Mutating a minibinder against ribosome-binding factor A

The target is ribosome-binding factor A from Chloroflexus aurantiacus, a bacterial protein that helps the small ribosomal subunit mature.

Target sequence: MAKHRLQQVADTMQRVLGDVIQKELKDPRVGFATVTGVEVSADLQHAKVRISVMGSPEEREAAMAALQRARGFLRKRVAEEMSYMRFVPELHLIQDTSLDYTMHMDEVFRAIQHERLVNPPKLDDEQ

Starting binder, 80 residues: SSEEKELEKLAKEMVAYAKALEAKGLANENAIRAHVRFIRRYSIRQKKILLEALRKASPHGLPKIVYEAIKRVEEELKNQ

The site spans target strands bearing Phe32, Thr34, Thr36 and Ser52, a loop bearing Met54, and helices bearing Asp19, Gln22 and Leu99. The binder meets it with helix 1, helix 2 and the loop between them. All structures and binding outcomes here are computed, with no measured affinities behind them.

Each mutant is made from the current lead, the best design so far, and compared with it. Mutations always refer to the binder.

1. Binder Tyr17, on helix 1, packs against target Phe32, Met54 and Leu99 and hydrogen-bonds to Ser52. On helix 2, Arg37 touches target Gln22, and both it and Arg41 bond to target backbone. Lys5 has no steady contact. What follows from K5E, Y17I, R37E and R41S? Prediction: The mutant is expected to reduce affinity sharply, and no reliable complex emerges. Losing an aromatic ring and both arginines probably strips away too much, though no single mutation can be blamed.

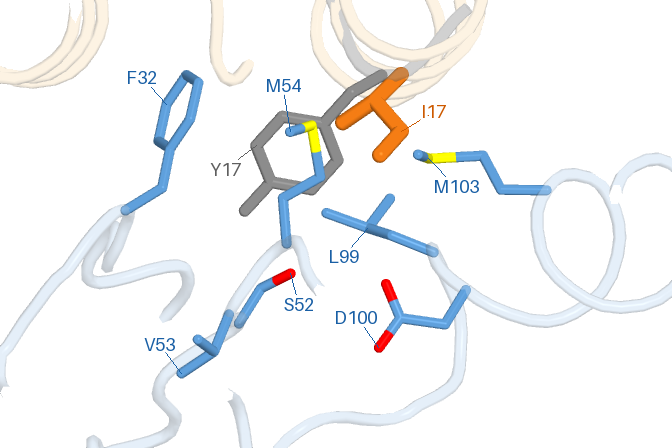
Y17I overlaid on the earlier pose near target Phe32, Ser52, Met54 and Leu99, with the old side chain gray, the new one orange and target residues blue. Only one of the repeated predictions is pictured each time, with dashes for its possible hydrogen bonds; only those that persist from model to model count as bonds in the text.

2. Binder Phe38, on helix 2, rests on target Phe32 and Met54, while Arg41 bonds to the backbone of target Pro28. How does F38V with R41L fare? Prediction: The pair is predicted to be strongly deleterious, leaving the binder's placement uncertain. Valine is a poor helix former and leucine's side chain cannot hydrogen-bond, so either could contribute.

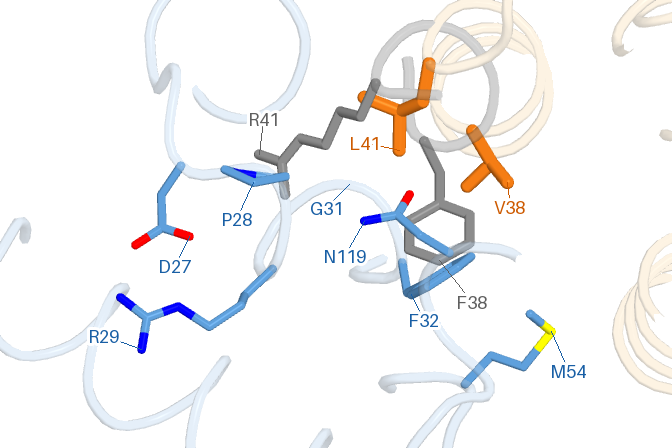
F38V and R41L near target Pro28, Phe32 and Met54.

3. Binder Met14 and Tyr17 share target Phe32 and Met54, Ala34 also touches Phe32, and Arg41 bonds to target backbone. What do M14F, Y17F, A34E and R41Y do together? Prediction: A large loss of affinity is expected, with no dependable pose. Larger side chains at 14 and 34 may crowd target Phe32, but the mutations cannot be separated.

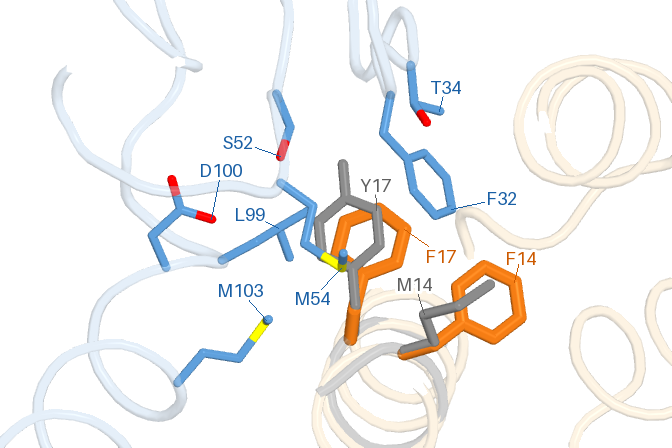
Y17F and M14F overlaid on the earlier pose near target Phe32, Met54 and Leu99.

4. Binder Leu21, on helix 1, contacts target Leu99, and Asn30, on helix 2, lies against target Gly18. What is the effect of L21A with N30Q? Prediction: This mutant is predicted to be severely deleterious, and it cannot be docked with confidence. Shortening leucine plausibly uncovers a hydrophobic surface, although the glutamine may also matter.

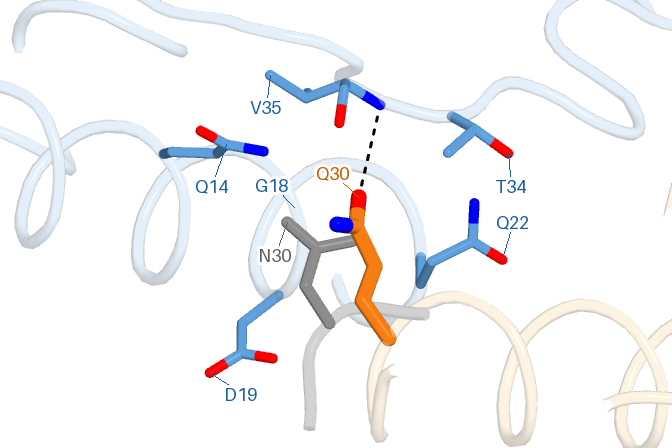
N30Q near target Gln14, Gly18 and Asp19.

5. Binder Tyr17 hydrogen-bonds to target Ser52 amid hydrophobic neighbours, and Ala34 touches target Phe32. What happens with Y17F and A34D? Prediction: The pair is expected to enhance affinity and becomes the current lead. The binder shifts, and Phe17 packs against target Phe32, Thr34, Ser52, Val53, Met54, Leu99 and Tyr101. Asp34 hydrogen-bonds to target Thr34 and the Val35 backbone. Shedding the hydroxyl may let the ring settle while aspartate secures the strand, but their separate shares are unknown.

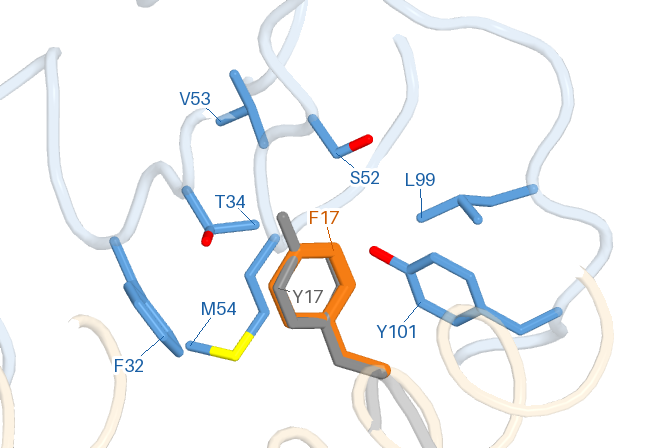
Y17F near target Phe32, Thr34, Met54 and Leu99, with the old binder overlaid on the new pose.

6. Binder Leu21 now touches target Thr34 and Leu99. What does L21F do? Prediction: It is predicted to be neutral and is not kept. The pose shifts and the ring also reaches target Thr36, suggesting room for a larger hydrophobic group but little reward for one.

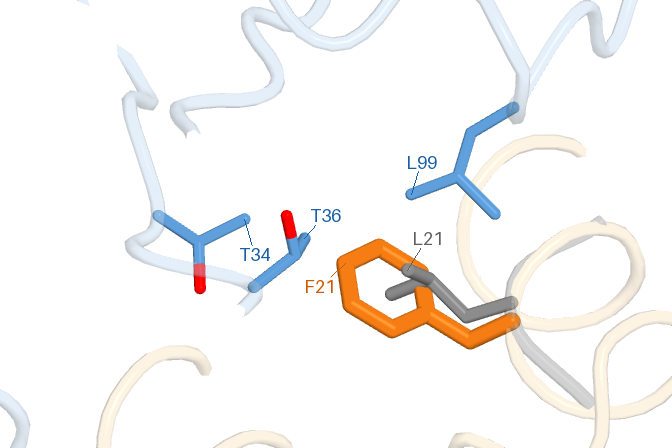
L21F near target Thr34, Thr36 and Leu99, with the old binder overlaid on the new pose.

7. Binder Glu13, on helix 1, touches target Met54 and lies near the like-charged Glu59. Arg37 forms a salt bridge with target Asp19, Phe38 touches Phe32, and Leu62 has no steady contact. How do E13R, R37E, F38A and L62A fare? Prediction: Affinity is expected to stay about the same, so the current lead stands. In a shifted pose, Arg13 pairs with target Glu59, Glu37 lies against Gln22 and Lys23, and Ala38 still touches Phe32. The new salt bridge may offset the lost one.

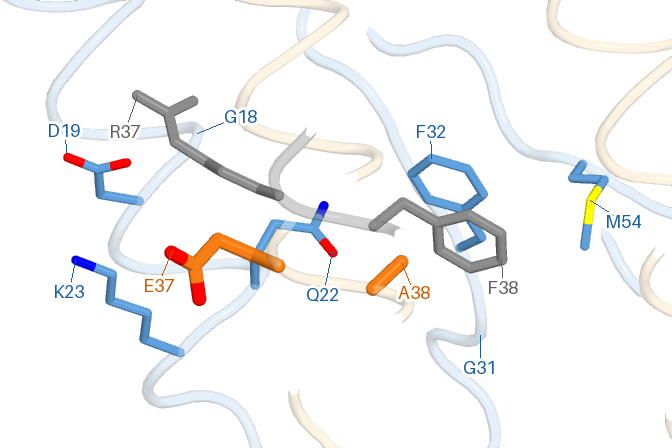
R37E and F38A near target Asp19, Gln22, Lys23 and Phe32.

8. Binder Lys24, on helix 1, lies against target Ser98 and Leu99, Asn30 against Gln14, and Phe38 against Phe32. Ser43 has no steady contact. What comes of K24A, N30S, F38V and S43R? Prediction: The set is predicted to be highly deleterious, with no convincing complex. Several contacts are trimmed at once. Since alanine was tolerated at 38, smaller size there is unlikely to be the whole explanation.

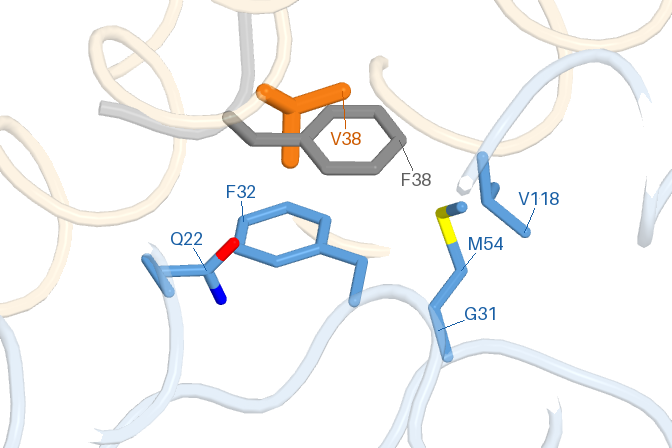
F38V overlaid on the earlier pose near target Gln22, Gly31 and Phe32.

9. Binder Leu10 grazes target Met54, Glu13 packs against it, Ala20 meets Leu99 and Tyr101, and His35 touches Phe32. What about L10N, E13D, A20L and H35R? Prediction: Affinity is expected to fall steeply, and the binding position is unresolved. Leucine may be too bulky at 20, or arginine ill suited beside target Phe32; neither idea is tested alone.

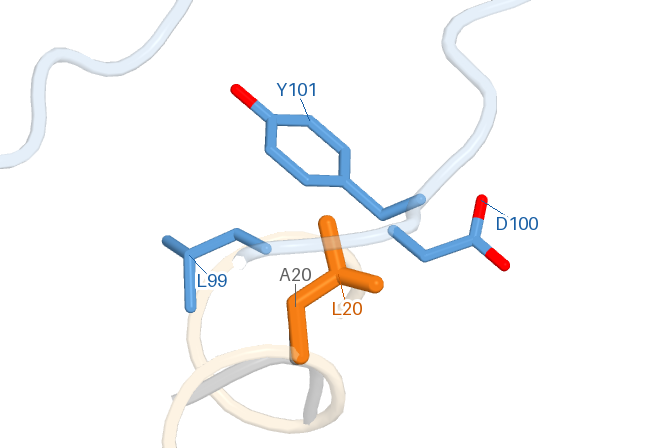
A20L overlaid on the earlier pose near target Leu99, Asp100 and Tyr101.

10. Binder Arg37 packs against target Asp19 and Gln22, forming a salt bridge with the former. What does R37Y do? Prediction: The mutation is predicted to be beneficial and joins the current lead. Tyr37 lies across target Asp19, Gln22 and Lys23, and binder Asp34 now touches Gln22. A broad ring seems to suit this helical surface better than a flexible cation beside Lys23, even without the salt bridge.

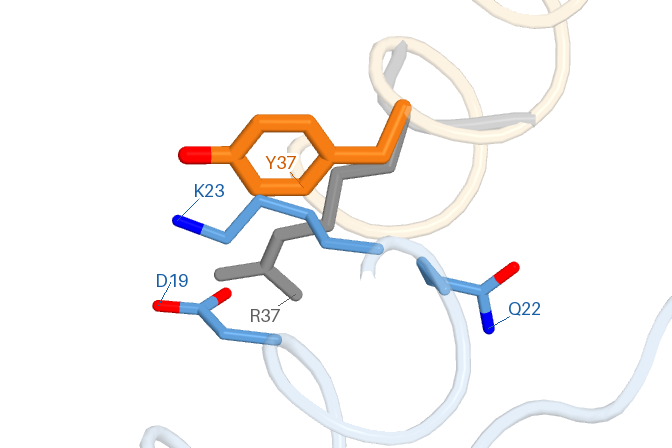
R37Y near target Asp19, Gln22 and Lys23, with the old binder overlaid on the new pose.

11. Binder Leu26, in the loop, touches target Thr36, and Asn30 touches Gln14. How does L26Y with N30F compare? Prediction: The pair is predicted to be neutral and is set aside. Tyr26 adds a hydrogen bond to target Asp96, and Phe30 spreads over Asp11, Gln14 and Arg15. As the pose shifts, binder Asp34 bonds to the target Val35 backbone but leaves Gln22. The contacts do not explain the lack of gain.

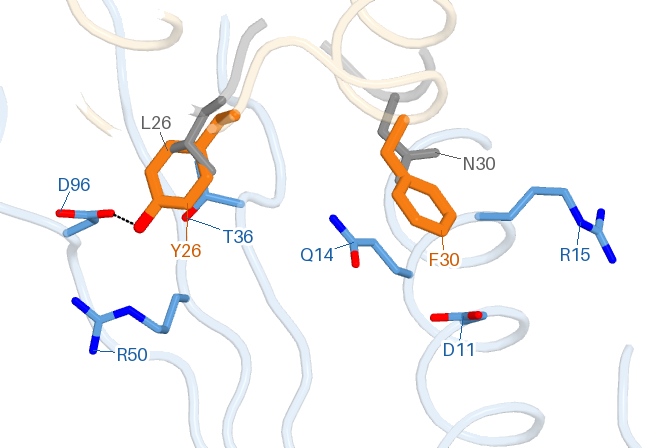
N30F and L26Y near target Asp11, Gln14, Arg15, Thr36 and Asp96.

12. Binder Glu13 still sits near target Glu59, Leu26 touches Thr36, Asn30 touches Gln14, and Ala31 grazes Thr34. What results from E13R, L26Y, N30F and A31T? Prediction: This mutant is expected to enhance affinity, and all its mutations enter the current lead. Arg13 forms a salt bridge with target Glu59, Tyr26 bonds to Asp96 and reaches Leu99, and Phe30 covers Asp11, Gln14 and Arg15. Comparison with mutant 11 points to E13R or A31T. Turning repulsion into attraction is the likelier cause, as Thr31 only brushes the target.

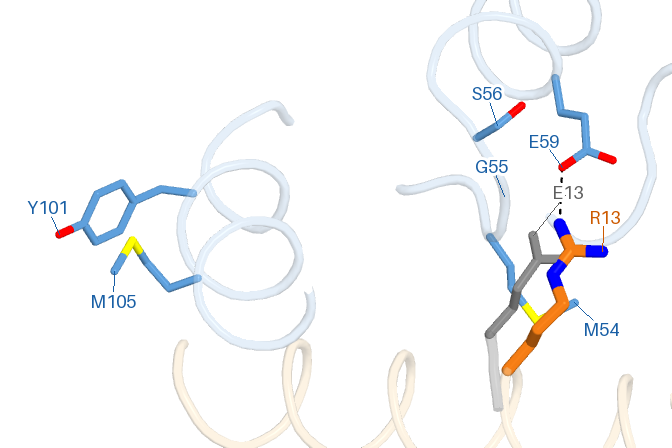
E13R near target Met54, Ser56 and Glu59.

13. Binder Tyr26 bonds to target Asp96, His35 and Phe38 touch Phe32, and Arg41 bonds to Gln22 and the Gly31 backbone. What do Y26F, H35F, F38N and R41K do? Prediction: No appreciable change in affinity is expected, and the current lead remains. Phe26 retains only target Thr36, Phe35 stays on Phe32, and Lys41 makes no steady contact. Asn38 bonds to target Gln22, perhaps compensating for the lost hydrogen bonds.

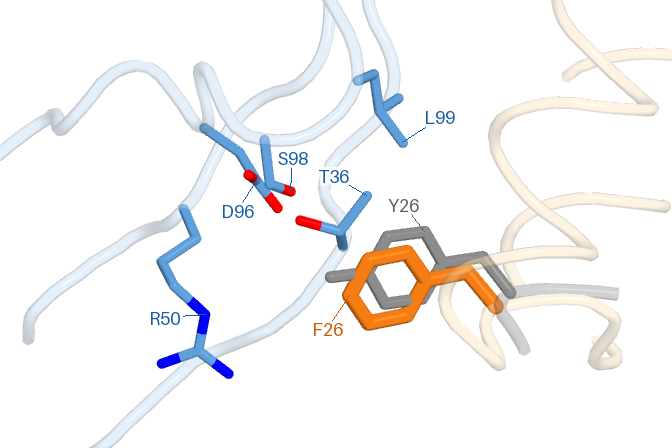
Y26F near target Thr36, Asp96 and Leu99.

14. Binder Leu21 and Tyr26 both touch target Leu99, Phe30 lies over Gln14 and its neighbours, and Arg33 pairs with Asp19 near the like-charged Arg15. How do L21Q, Y26N, F30W and R33Y fare? Prediction: They are expected to reduce affinity greatly, with no trustworthy pose. Polar replacements beside target Leu99, added bulk at 30 and the lost salt bridge are all plausible causes.

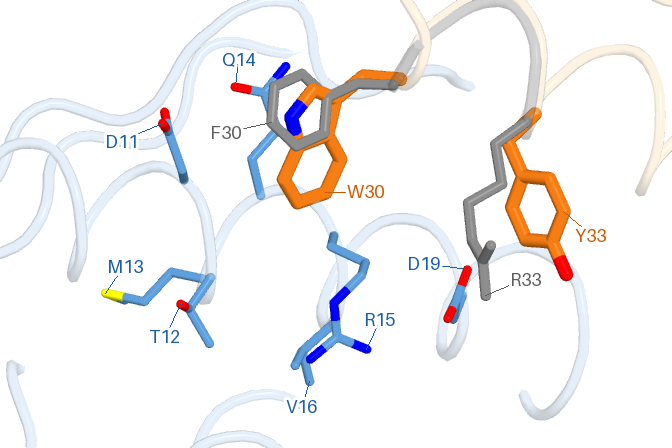
F30W and R33Y overlaid on the earlier pose near target Gln14, Arg15 and Asp19.

15. Binder Phe17 sits among target Phe32, Met54, Leu99 and nearby strand residues. Tyr26 bonds to target Asp96, Phe30 covers Gln14, and Phe38 touches Phe32. What follows from F17L, Y26Q, F30H and F38Y? Prediction: The combination is predicted to be strongly deleterious. Leu17 reaches only target Phe32 and Met103, Gln26 loses Asp96 and Leu99, and binder Arg41 loses its hydrogen bonds. His30 bonds to target Asp11 and Tyr38 adds Gly31, but these apparently cannot compensate. Poorer packing at 17 is a likely contributor.

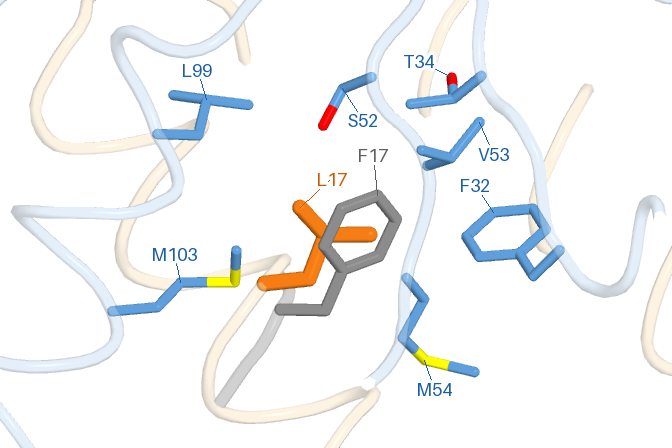
F17L near target Phe32, Ser52, Met54, Leu99 and Met103.

16. Binder Asp34 bonds to target Thr34 and the Val35 backbone, Tyr26 bonds to Asp96, and His35 and Phe38 touch Phe32. What happens with Y26M, D34N, H35F and F38N? Prediction: A major drop in affinity is expected. Asn34 keeps the bond to target Thr34 but trades the Val35 backbone for that of Ala33, and Met26 touches only Thr36. H35F and F38N were tolerated in mutant 13, so suspicion falls on D34N or Y26M.

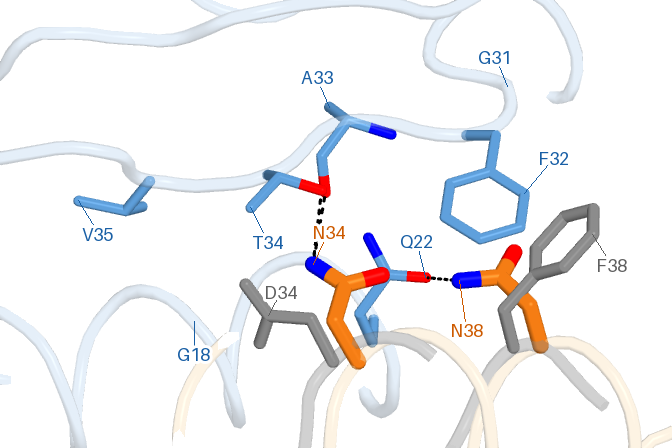
D34N and F38N near target Gln22, Phe32, Ala33, Thr34 and Val35.

17. Binder Ala23, on helix 1, only grazes target Thr102. What does A23K do? Prediction: The mutation is predicted to be neutral and is not retained. Lys23 on the binder finds no steady partner, probably because it faces solvent.

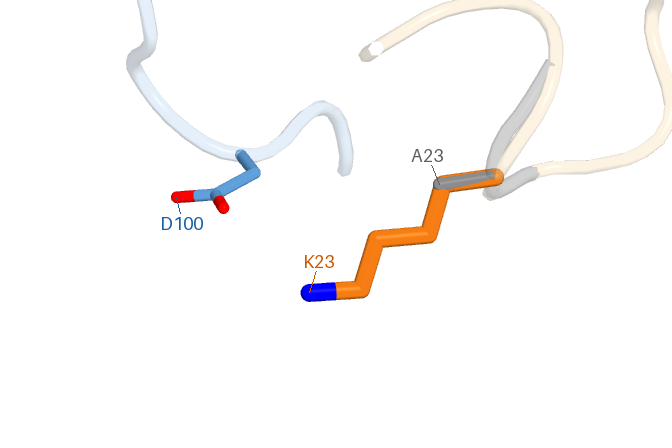
A23K near target Asp100, with the old binder overlaid on the new pose.

18. Binder Phe17 fills the patch between target Phe32, Met54 and Leu99, Ala20 meets Leu99 and Met103, Asp34 bonds to Thr34, and Tyr37 covers Gln22 and Lys23. What comes of F17G, A20Y, D34S and Y37N? Prediction: Affinity is expected to drop drastically, and no credible complex forms. Glycine removes the central ring and may loosen helix 1, tyrosine may crowd position 20, and both helix 2 contacts shrink. The causes cannot be untangled.

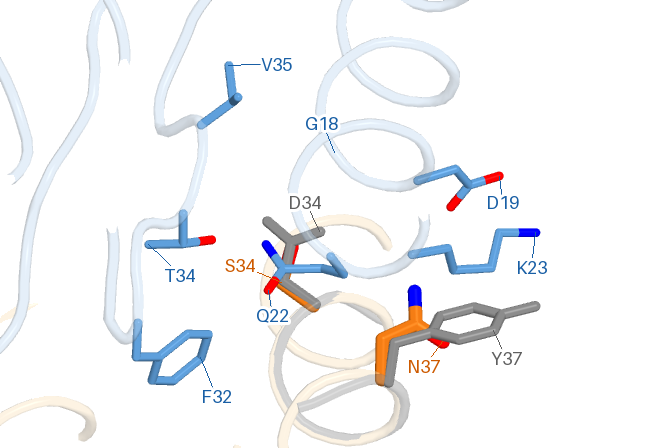
D34S and Y37N overlaid on the earlier pose near target Gln22, Lys23, Thr34 and Val35.

The best design is mutant 12, carrying E13R, Y17F, L26Y, N30F, A31T, A34D and R37Y. It has a confidently modelled interface and is predicted to bind far better than the starting binder.

Final sequence: SSEEKELEKLAKRMVAFAKALEAKGYANEFTIRDHVYFIRRYSIRQKKILLEALRKASPHGLPKIVYEAIKRVEEELKNQ

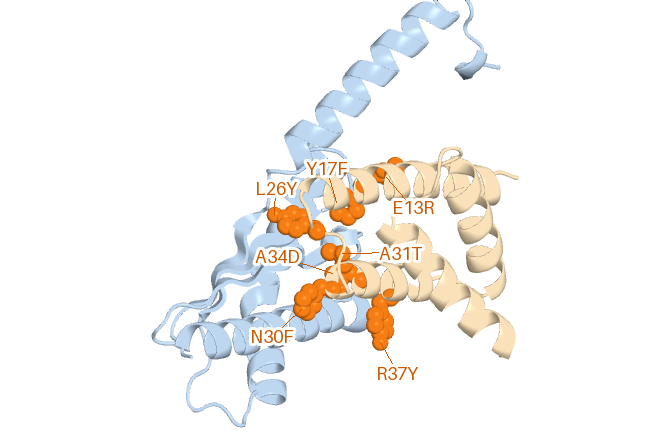
The final complex, with the target pale blue, the binder pale orange and side chains that differ from the start as orange spheres.

For this target, the predictions favor a hydrophobic centre: phenylalanine at binder position 17 among target Phe32, Met54 and Leu99, supported by a small residue at 20 and leucine or phenylalanine at 21. Around it they favor aspartate at 34 for target Thr34 and the Val35 backbone, tyrosine at 37 over Gln22 and Lys23, and probably arginine at 13 opposite Glu59. Aromatic rings fit at 26 and 30 without a clear benefit of their own, while 23, 35 and 38 allow some variation.

The changes to avoid appear only in combined mutants, so these cautions are inferences: losing the ring at 17, adding bulk at 20, making 21 small or polar, placing valine at 38, and replacing Asp34, even with asparagine.